User: The target is a bacterial DUF3343 domain-containing protein, and the starting design is a 68-residue minibinder.

Target: MRYGVIAFDSTHAAIHAEKRLKARCKVSMMPTPRQITASCGISIRFFPDDLGVVREELAALGSSRLYAIYGIADDGSIHPV

Starting design: QSERARWSFRQLRRGFRAHRRARRAARARGDDELEAELEEELRDLERLMREFFPDYADEIEDLFGDDD

How does this design sit on the target?

Advisor: The prediction does not settle on a placement, so there are no reliable contacts to describe. All structures and outcomes here come from computation, not from laboratory measurement. Each candidate is compared with the reference, meaning the best design so far, which at first is the starting design.

User: What happens with S8Q and L45M together?

Advisor: Ser8 lies in the binder's first helix and Leu45 in its second, neither with a known partner. The candidate ranks lower, so the reference stays. It also lacks a reliable placement, leaving no contacts to explain the loss.

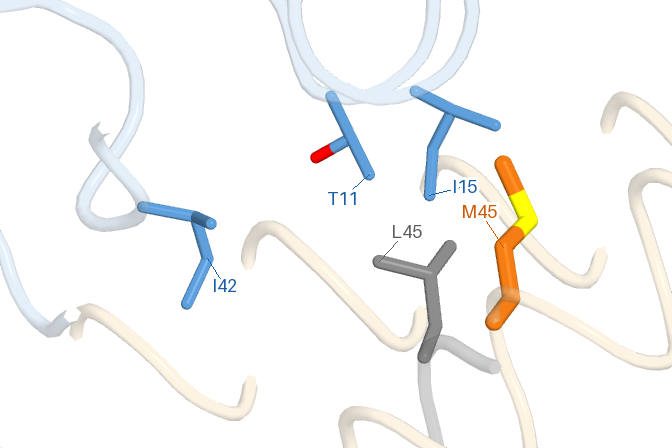
The L45M swap with target Thr11, Ile15 and Ile42; close-ups show the old side chain in gray, the new one in orange and target residues in blue. These views use one predicted model apiece and draw its polar contacts as dashes; the description keeps to bonds found in a majority of the models.

User: And R4W with E40Q?

Advisor: Binder Arg4, in the first helix, and Glu40, in the second, have no defined contacts either. The candidate ranks about level with the reference and is set aside. Trp4 rests against target Arg34, while Gln40 finds no steady partner.

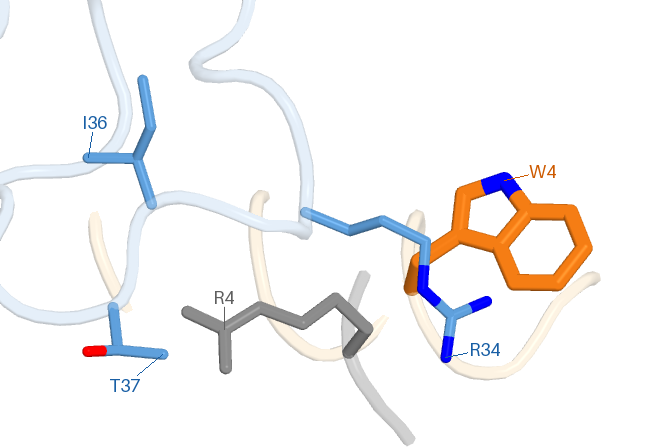
The R4W swap with target Arg34, Ile36 and Thr37.

User: What about S8N alone?

Advisor: This replaces the unplaced Ser8 again, and it is predicted to boost binding, so the candidate becomes the reference. Asn8 hydrogen-bonds to the backbone of target Thr32 and lies against Gly41, both in loops. Its amide may have just the reach for that backbone, with serine too short. Glutamine may be too long, though it appears only alongside L45M.

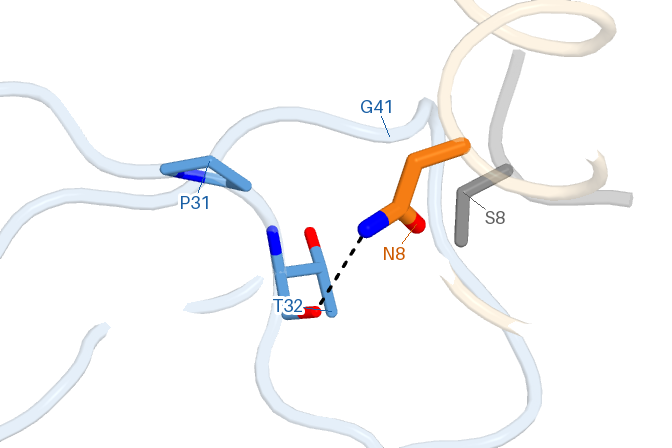
The S8N swap with target Pro31, Thr32 and Gly41.

User: What does F52L do?

Advisor: Phe52, in the binder's second helix, lies against target Met29, Met30, Pro31 and Ile42. The swap brings a large predicted gain and is carried forward. Leu52 keeps the first three partners, and binder Phe53 now meets Pro31 too. Binder Arg47 gains a salt bridge with target Glu18, though it also nears the like-charged Lys22. The smaller side chain probably lets the helix settle better against this hydrophobic strand.

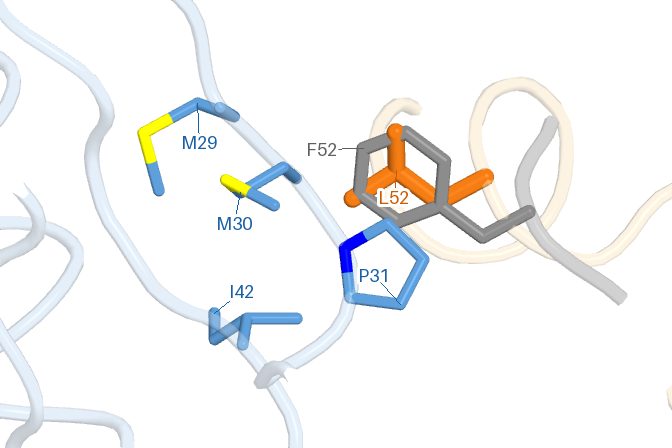
The F52L swap with target Met29, Met30, Pro31 and Ile42.

User: How do R4N and E41D fare?

Advisor: In the reference, Arg4 hydrogen-bonds to the backbone of target Pro33 and Ile36 and leans on Arg34. Glu41, in the binder's second helix, touches target Ile15 and His16 and hydrogen-bonds to the latter. The candidate is expected to be a stronger binder, and both swaps are kept. Asn4 bonds to the target's Thr32 backbone instead, still beside Arg34. Asp41 retains the glutamate's contacts, and binder Asp44 gains one with target Ile15. Shorter polar side chains may allow a closer fit, but neither swap can be credited separately.

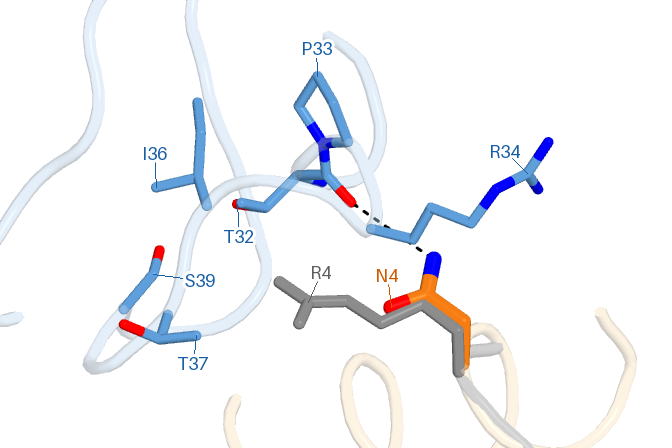
The R4N swap with target Thr32, Pro33, Arg34 and Ile36.

User: What about E37K with L45M?

Advisor: Glu37, in the binder's second helix, only grazes target His12 and His16, while Leu45 sits against target Thr11 and Ile15. The pair is computed to be strongly unfavorable and is dropped. Lys37 has no steady partner, Met45 keeps only Thr11, and binder His19 loses its contact with that threonine. Leucine's branched shape may suit Ile15 better, although the charge reversal could also be responsible.

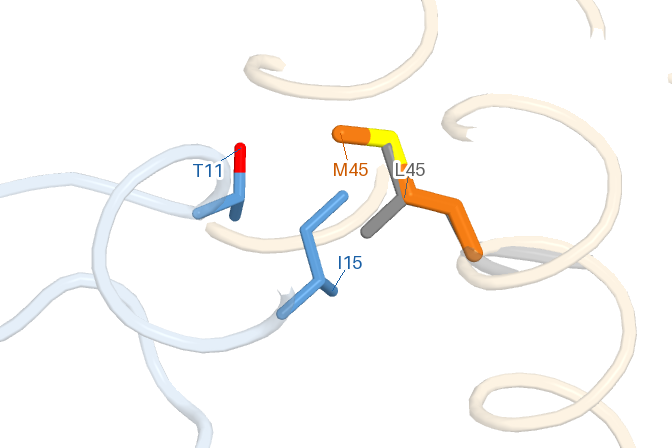
The L45M swap with target Thr11 and Ile15.

User: And H19D with E40L?

Advisor: His19, in the binder's first helix, rests on target Thr11 and His12, and binder Glu40 forms a salt bridge with target Lys19. This candidate ranks far lower, so the reference holds. Asp19 merely brushes Thr11, and Leu40 has no lasting contact. Binder Asp41 leaves target Ile15 and gains a hydrogen bond to His12. Losing either the ring's packing or the salt bridge could account for the drop.

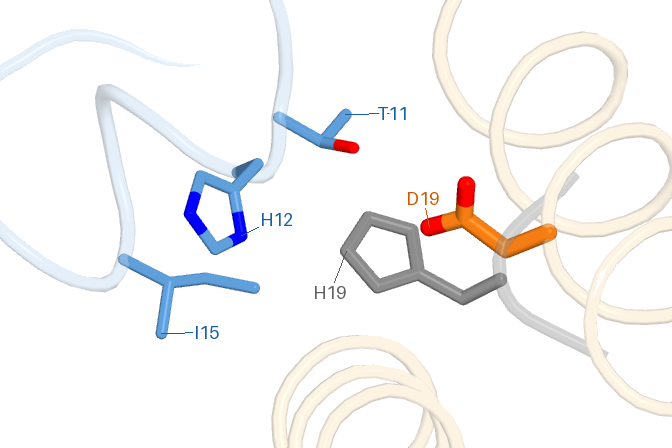
The H19D swap with target Thr11, His12 and Ile15.

User: What does G15N do?

Advisor: Gly15, in the binder's first helix, makes only faint contact with target Thr11. The swap gives a large predicted loss and is not kept. Asn15 now presses on Thr11, while binder His19 loses target Thr11 and His12, and binder Gln11 loses target Cys40. Glycine probably leaves room for the target's helix to come close, and a side chain here may wedge the surfaces apart.

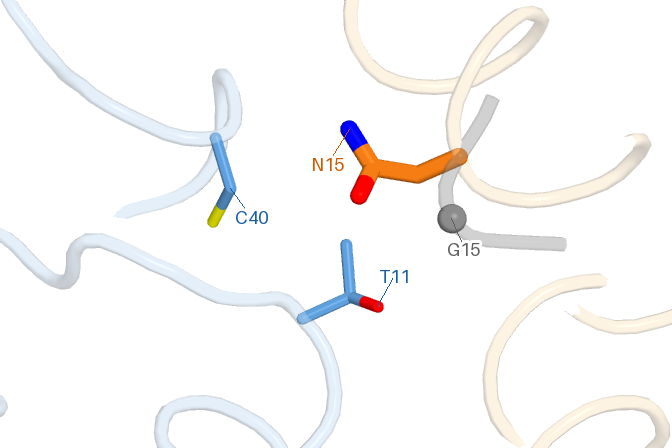
The G15N swap with target Thr11 and Cys40.

User: How about E40K with L52H?

Advisor: Binder Glu40 pairs with target Lys19, and Leu52 covers target Met29, Met30 and Pro31. The candidate is expected to be a weaker binder, and the reference is unchanged. Lys40 has no stable partner, His52 trades Met30 for Ile42, and binder Leu12 picks up target Thr11. A lysine cannot form a salt bridge with another lysine, and histidine is rather polar for a methionine-rich patch, so either swap may contribute.

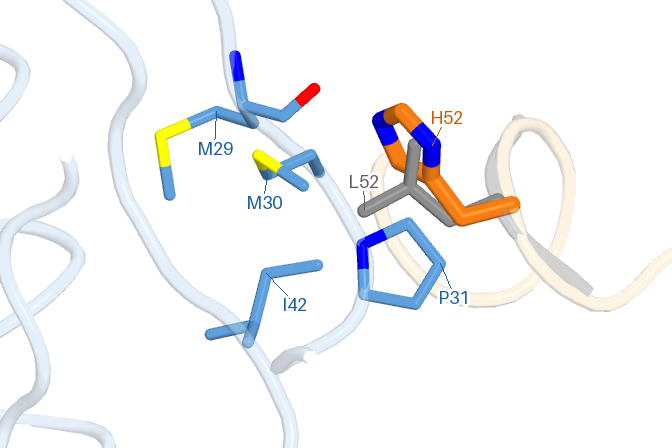
The L52H swap with target Met29, Met30, Pro31 and Ile42.

User: What if L52F restores the phenylalanine?

Advisor: Leu52 again starts against target Met29, Met30 and Pro31. The reversal is predicted to diminish binding, so leucine stays. Phe52 touches the same residues, but binder Arg47 loses its salt bridge with target Glu18, and binder Asp44 leaves target Ile15. This mirrors F52L and suggests that the bulkier ring disturbs contacts farther along the helix.

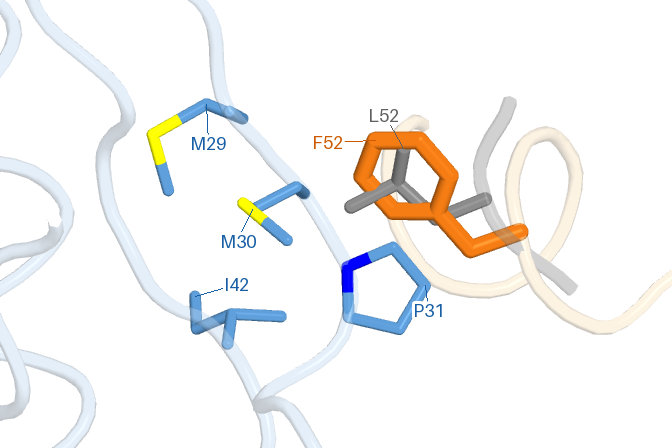
The L52F swap with target Met29, Met30, Pro31 and Ile42.

User: And L45F?

Advisor: Binder Leu45 lies against target Thr11 and Ile15. The swap is computed to be highly unfavorable and is discarded. Phe45 keeps both partners, but its neighbors on the binder shift: Leu12 replaces His19 on Thr11, and Asp41 comes off Ile15. The ring may be too large for this space, though those contact changes alone do not explain the size of the loss.

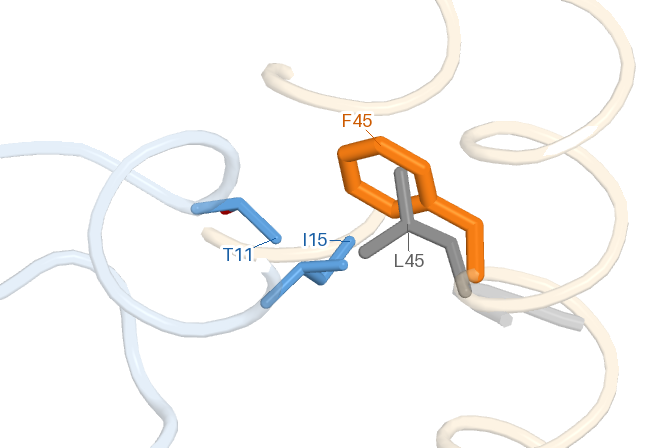
The L45F swap with target Thr11 and Ile15.

User: What happens with H19L?

Advisor: Binder His19 touches target Thr11 and His12. Predicted binding is essentially unchanged, so the reference keeps histidine. Leu19 touches only His12. Binder Leu12 and Leu52 gain target Gly41 and Ile42 respectively, while binder Asp41 loses target Ile15. Packing against His12 seems to matter more at this position than reaching Thr11.

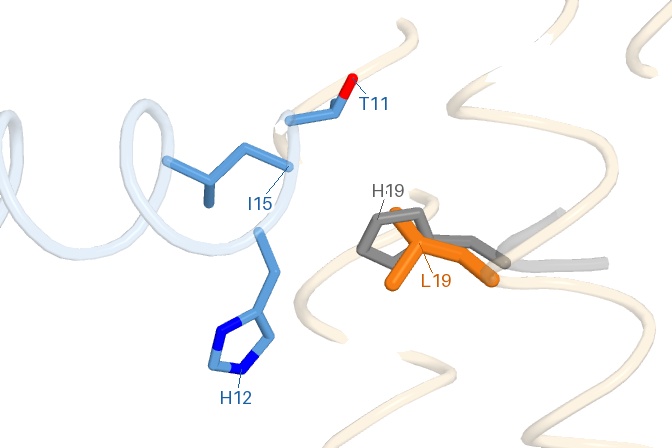
The H19L swap with target Thr11, His12 and Ile15.

User: What about N8F with D44E?

Advisor: Binder Asn8 bonds to the target's Thr32 backbone and touches Gly41. Asp44, in the binder's second helix, touches target Ile15 and forms a salt bridge with Lys19. The candidate is expected to be a much weaker binder, and neither swap is kept. The binder shifts position, with Phe8 on target Met29, Met30, Pro31 and Ile42, and Glu44 near the like-charged target Glu18. Binder Asn4 loses target Thr32 and Arg34. Phenylalanine cannot supply the amide's hydrogen bond and may draw the first helix toward the hydrophobic patch, but the lost salt bridge could matter too.

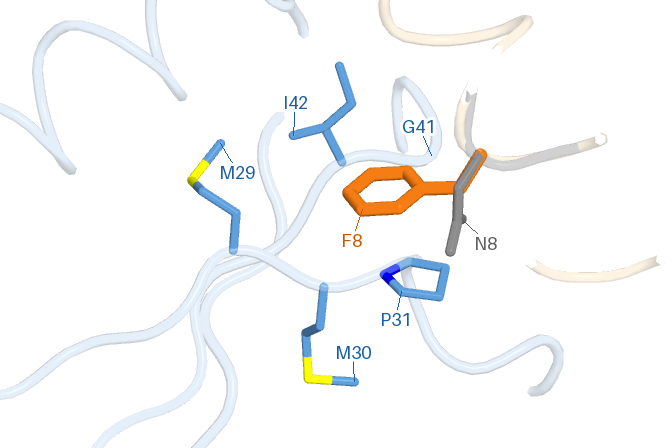
The N8F swap, with the old binder laid onto the new pose, beside target Met29, Met30, Pro31, Gly41 and Ile42.

User: How do W7R and H19Y fare?

Advisor: Trp7, in the binder's first helix, rests on target Ser39, and His19 on target Thr11 and His12. The candidate ranks higher and becomes the reference. Arg7 hydrogen-bonds to the backbone of target Pro33 and Ile36, as Arg4 does in earlier designs. Tyr19 lies against target His12 and Ile15, while binder Asp41 and Asp44 leave Ile15. Binder Gln11 gains a bond to the backbone of target Ala38 and a contact with Ser39. Arginine suits exposed backbone carbonyls, and tyrosine may cover an isoleucine better than aspartates do, but their shares cannot be separated.

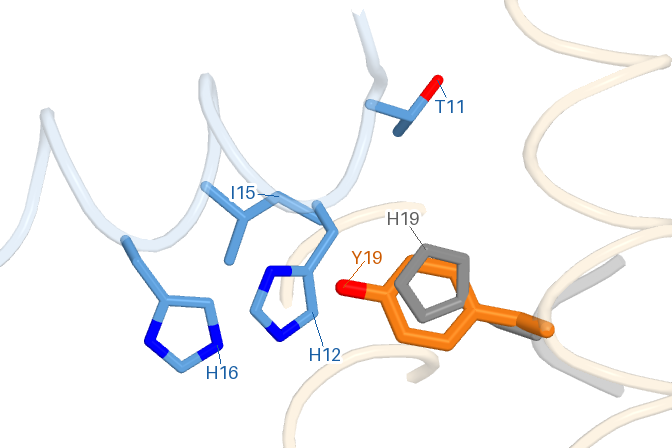
The H19Y swap with target Thr11, His12, Ile15 and His16.

User: What does D41L do?

Advisor: Binder Asp41 touches and hydrogen-bonds to target His16 and forms a salt bridge with Lys19. The result is a predicted loss, so aspartate stays. Leu41 lies on target His12 and Ile15 instead, and binder Tyr19 gives up its packing there, moving to Thr11 and bonding to the His12 backbone. The new hydrophobic contact apparently does not repay the lost polar ones.

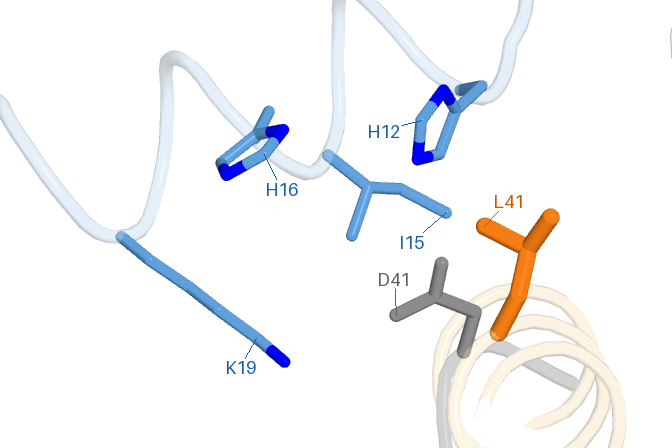
The D41L swap with target His12, Ile15, His16 and Lys19.

User: And Y19W?

Advisor: Binder Tyr19 sits against target His12 and Ile15. The swap is predicted to diminish binding sharply and is dropped. Trp19 keeps both partners and adds Thr11, but binder Glu40 loses its salt bridge with target Lys19, and binder Asp41 no longer rests against target His16. The larger ring may push the second helix away from its partners.

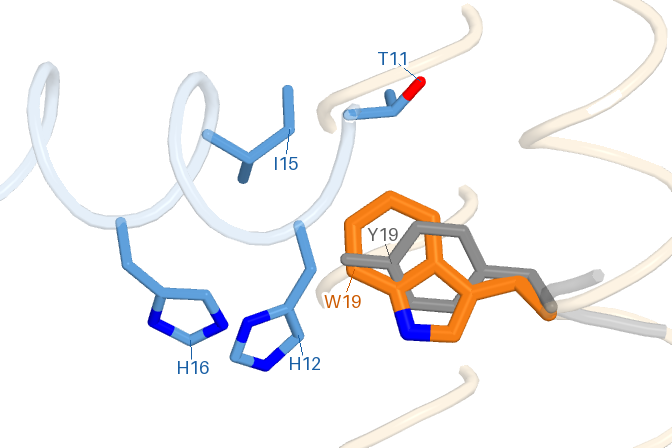
The Y19W swap with target Thr11, His12, Ile15 and His16.

User: Which design is best overall?

Advisor: The one carrying R4N, W7R, S8N, H19Y, E41D and F52L. It ranks far higher than the start, and its interface is predicted with confidence.

Final design: QSENARRNFRQLRRGFRAYRRARRAARARGDDELEAELEEDLRDLERLMRELFPDYADEIEDLFGDDD

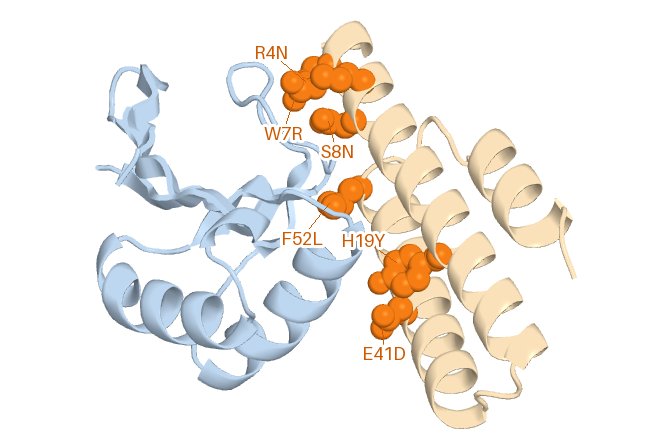
The whole final complex, with the target in pale blue, the binder in pale orange and side chains that differ from the start as orange spheres.

User: What does this target want from a binder?

Advisor: Along the target's loop from Thr32 to Gly41, the predictions favor side chains that donate hydrogen bonds to backbone: binder Asn4, Arg7, Asn8 and Gln11. Over target Met29, Met30, Pro31 and Ile42, they favor hydrophobic cover from binder Leu12, Leu48, Leu52 and Phe53, with leucine preferred to phenylalanine at 52.

Against the target's helix, they favor binder Leu45 on Thr11 and Ile15, a medium-sized packing residue such as Tyr19 on His12, and the room left by Gly15. Acidic binder residues at 40, 41 and 44 pair with target Lys19, while binder Arg47 pairs with target Glu18.

They disfavor extra bulk in tight places, such as asparagine at 15, tryptophan at 19 or phenylalanine at 45, and candidates that give up the Asn8 hydrogen bond or the salt bridges to target Lys19.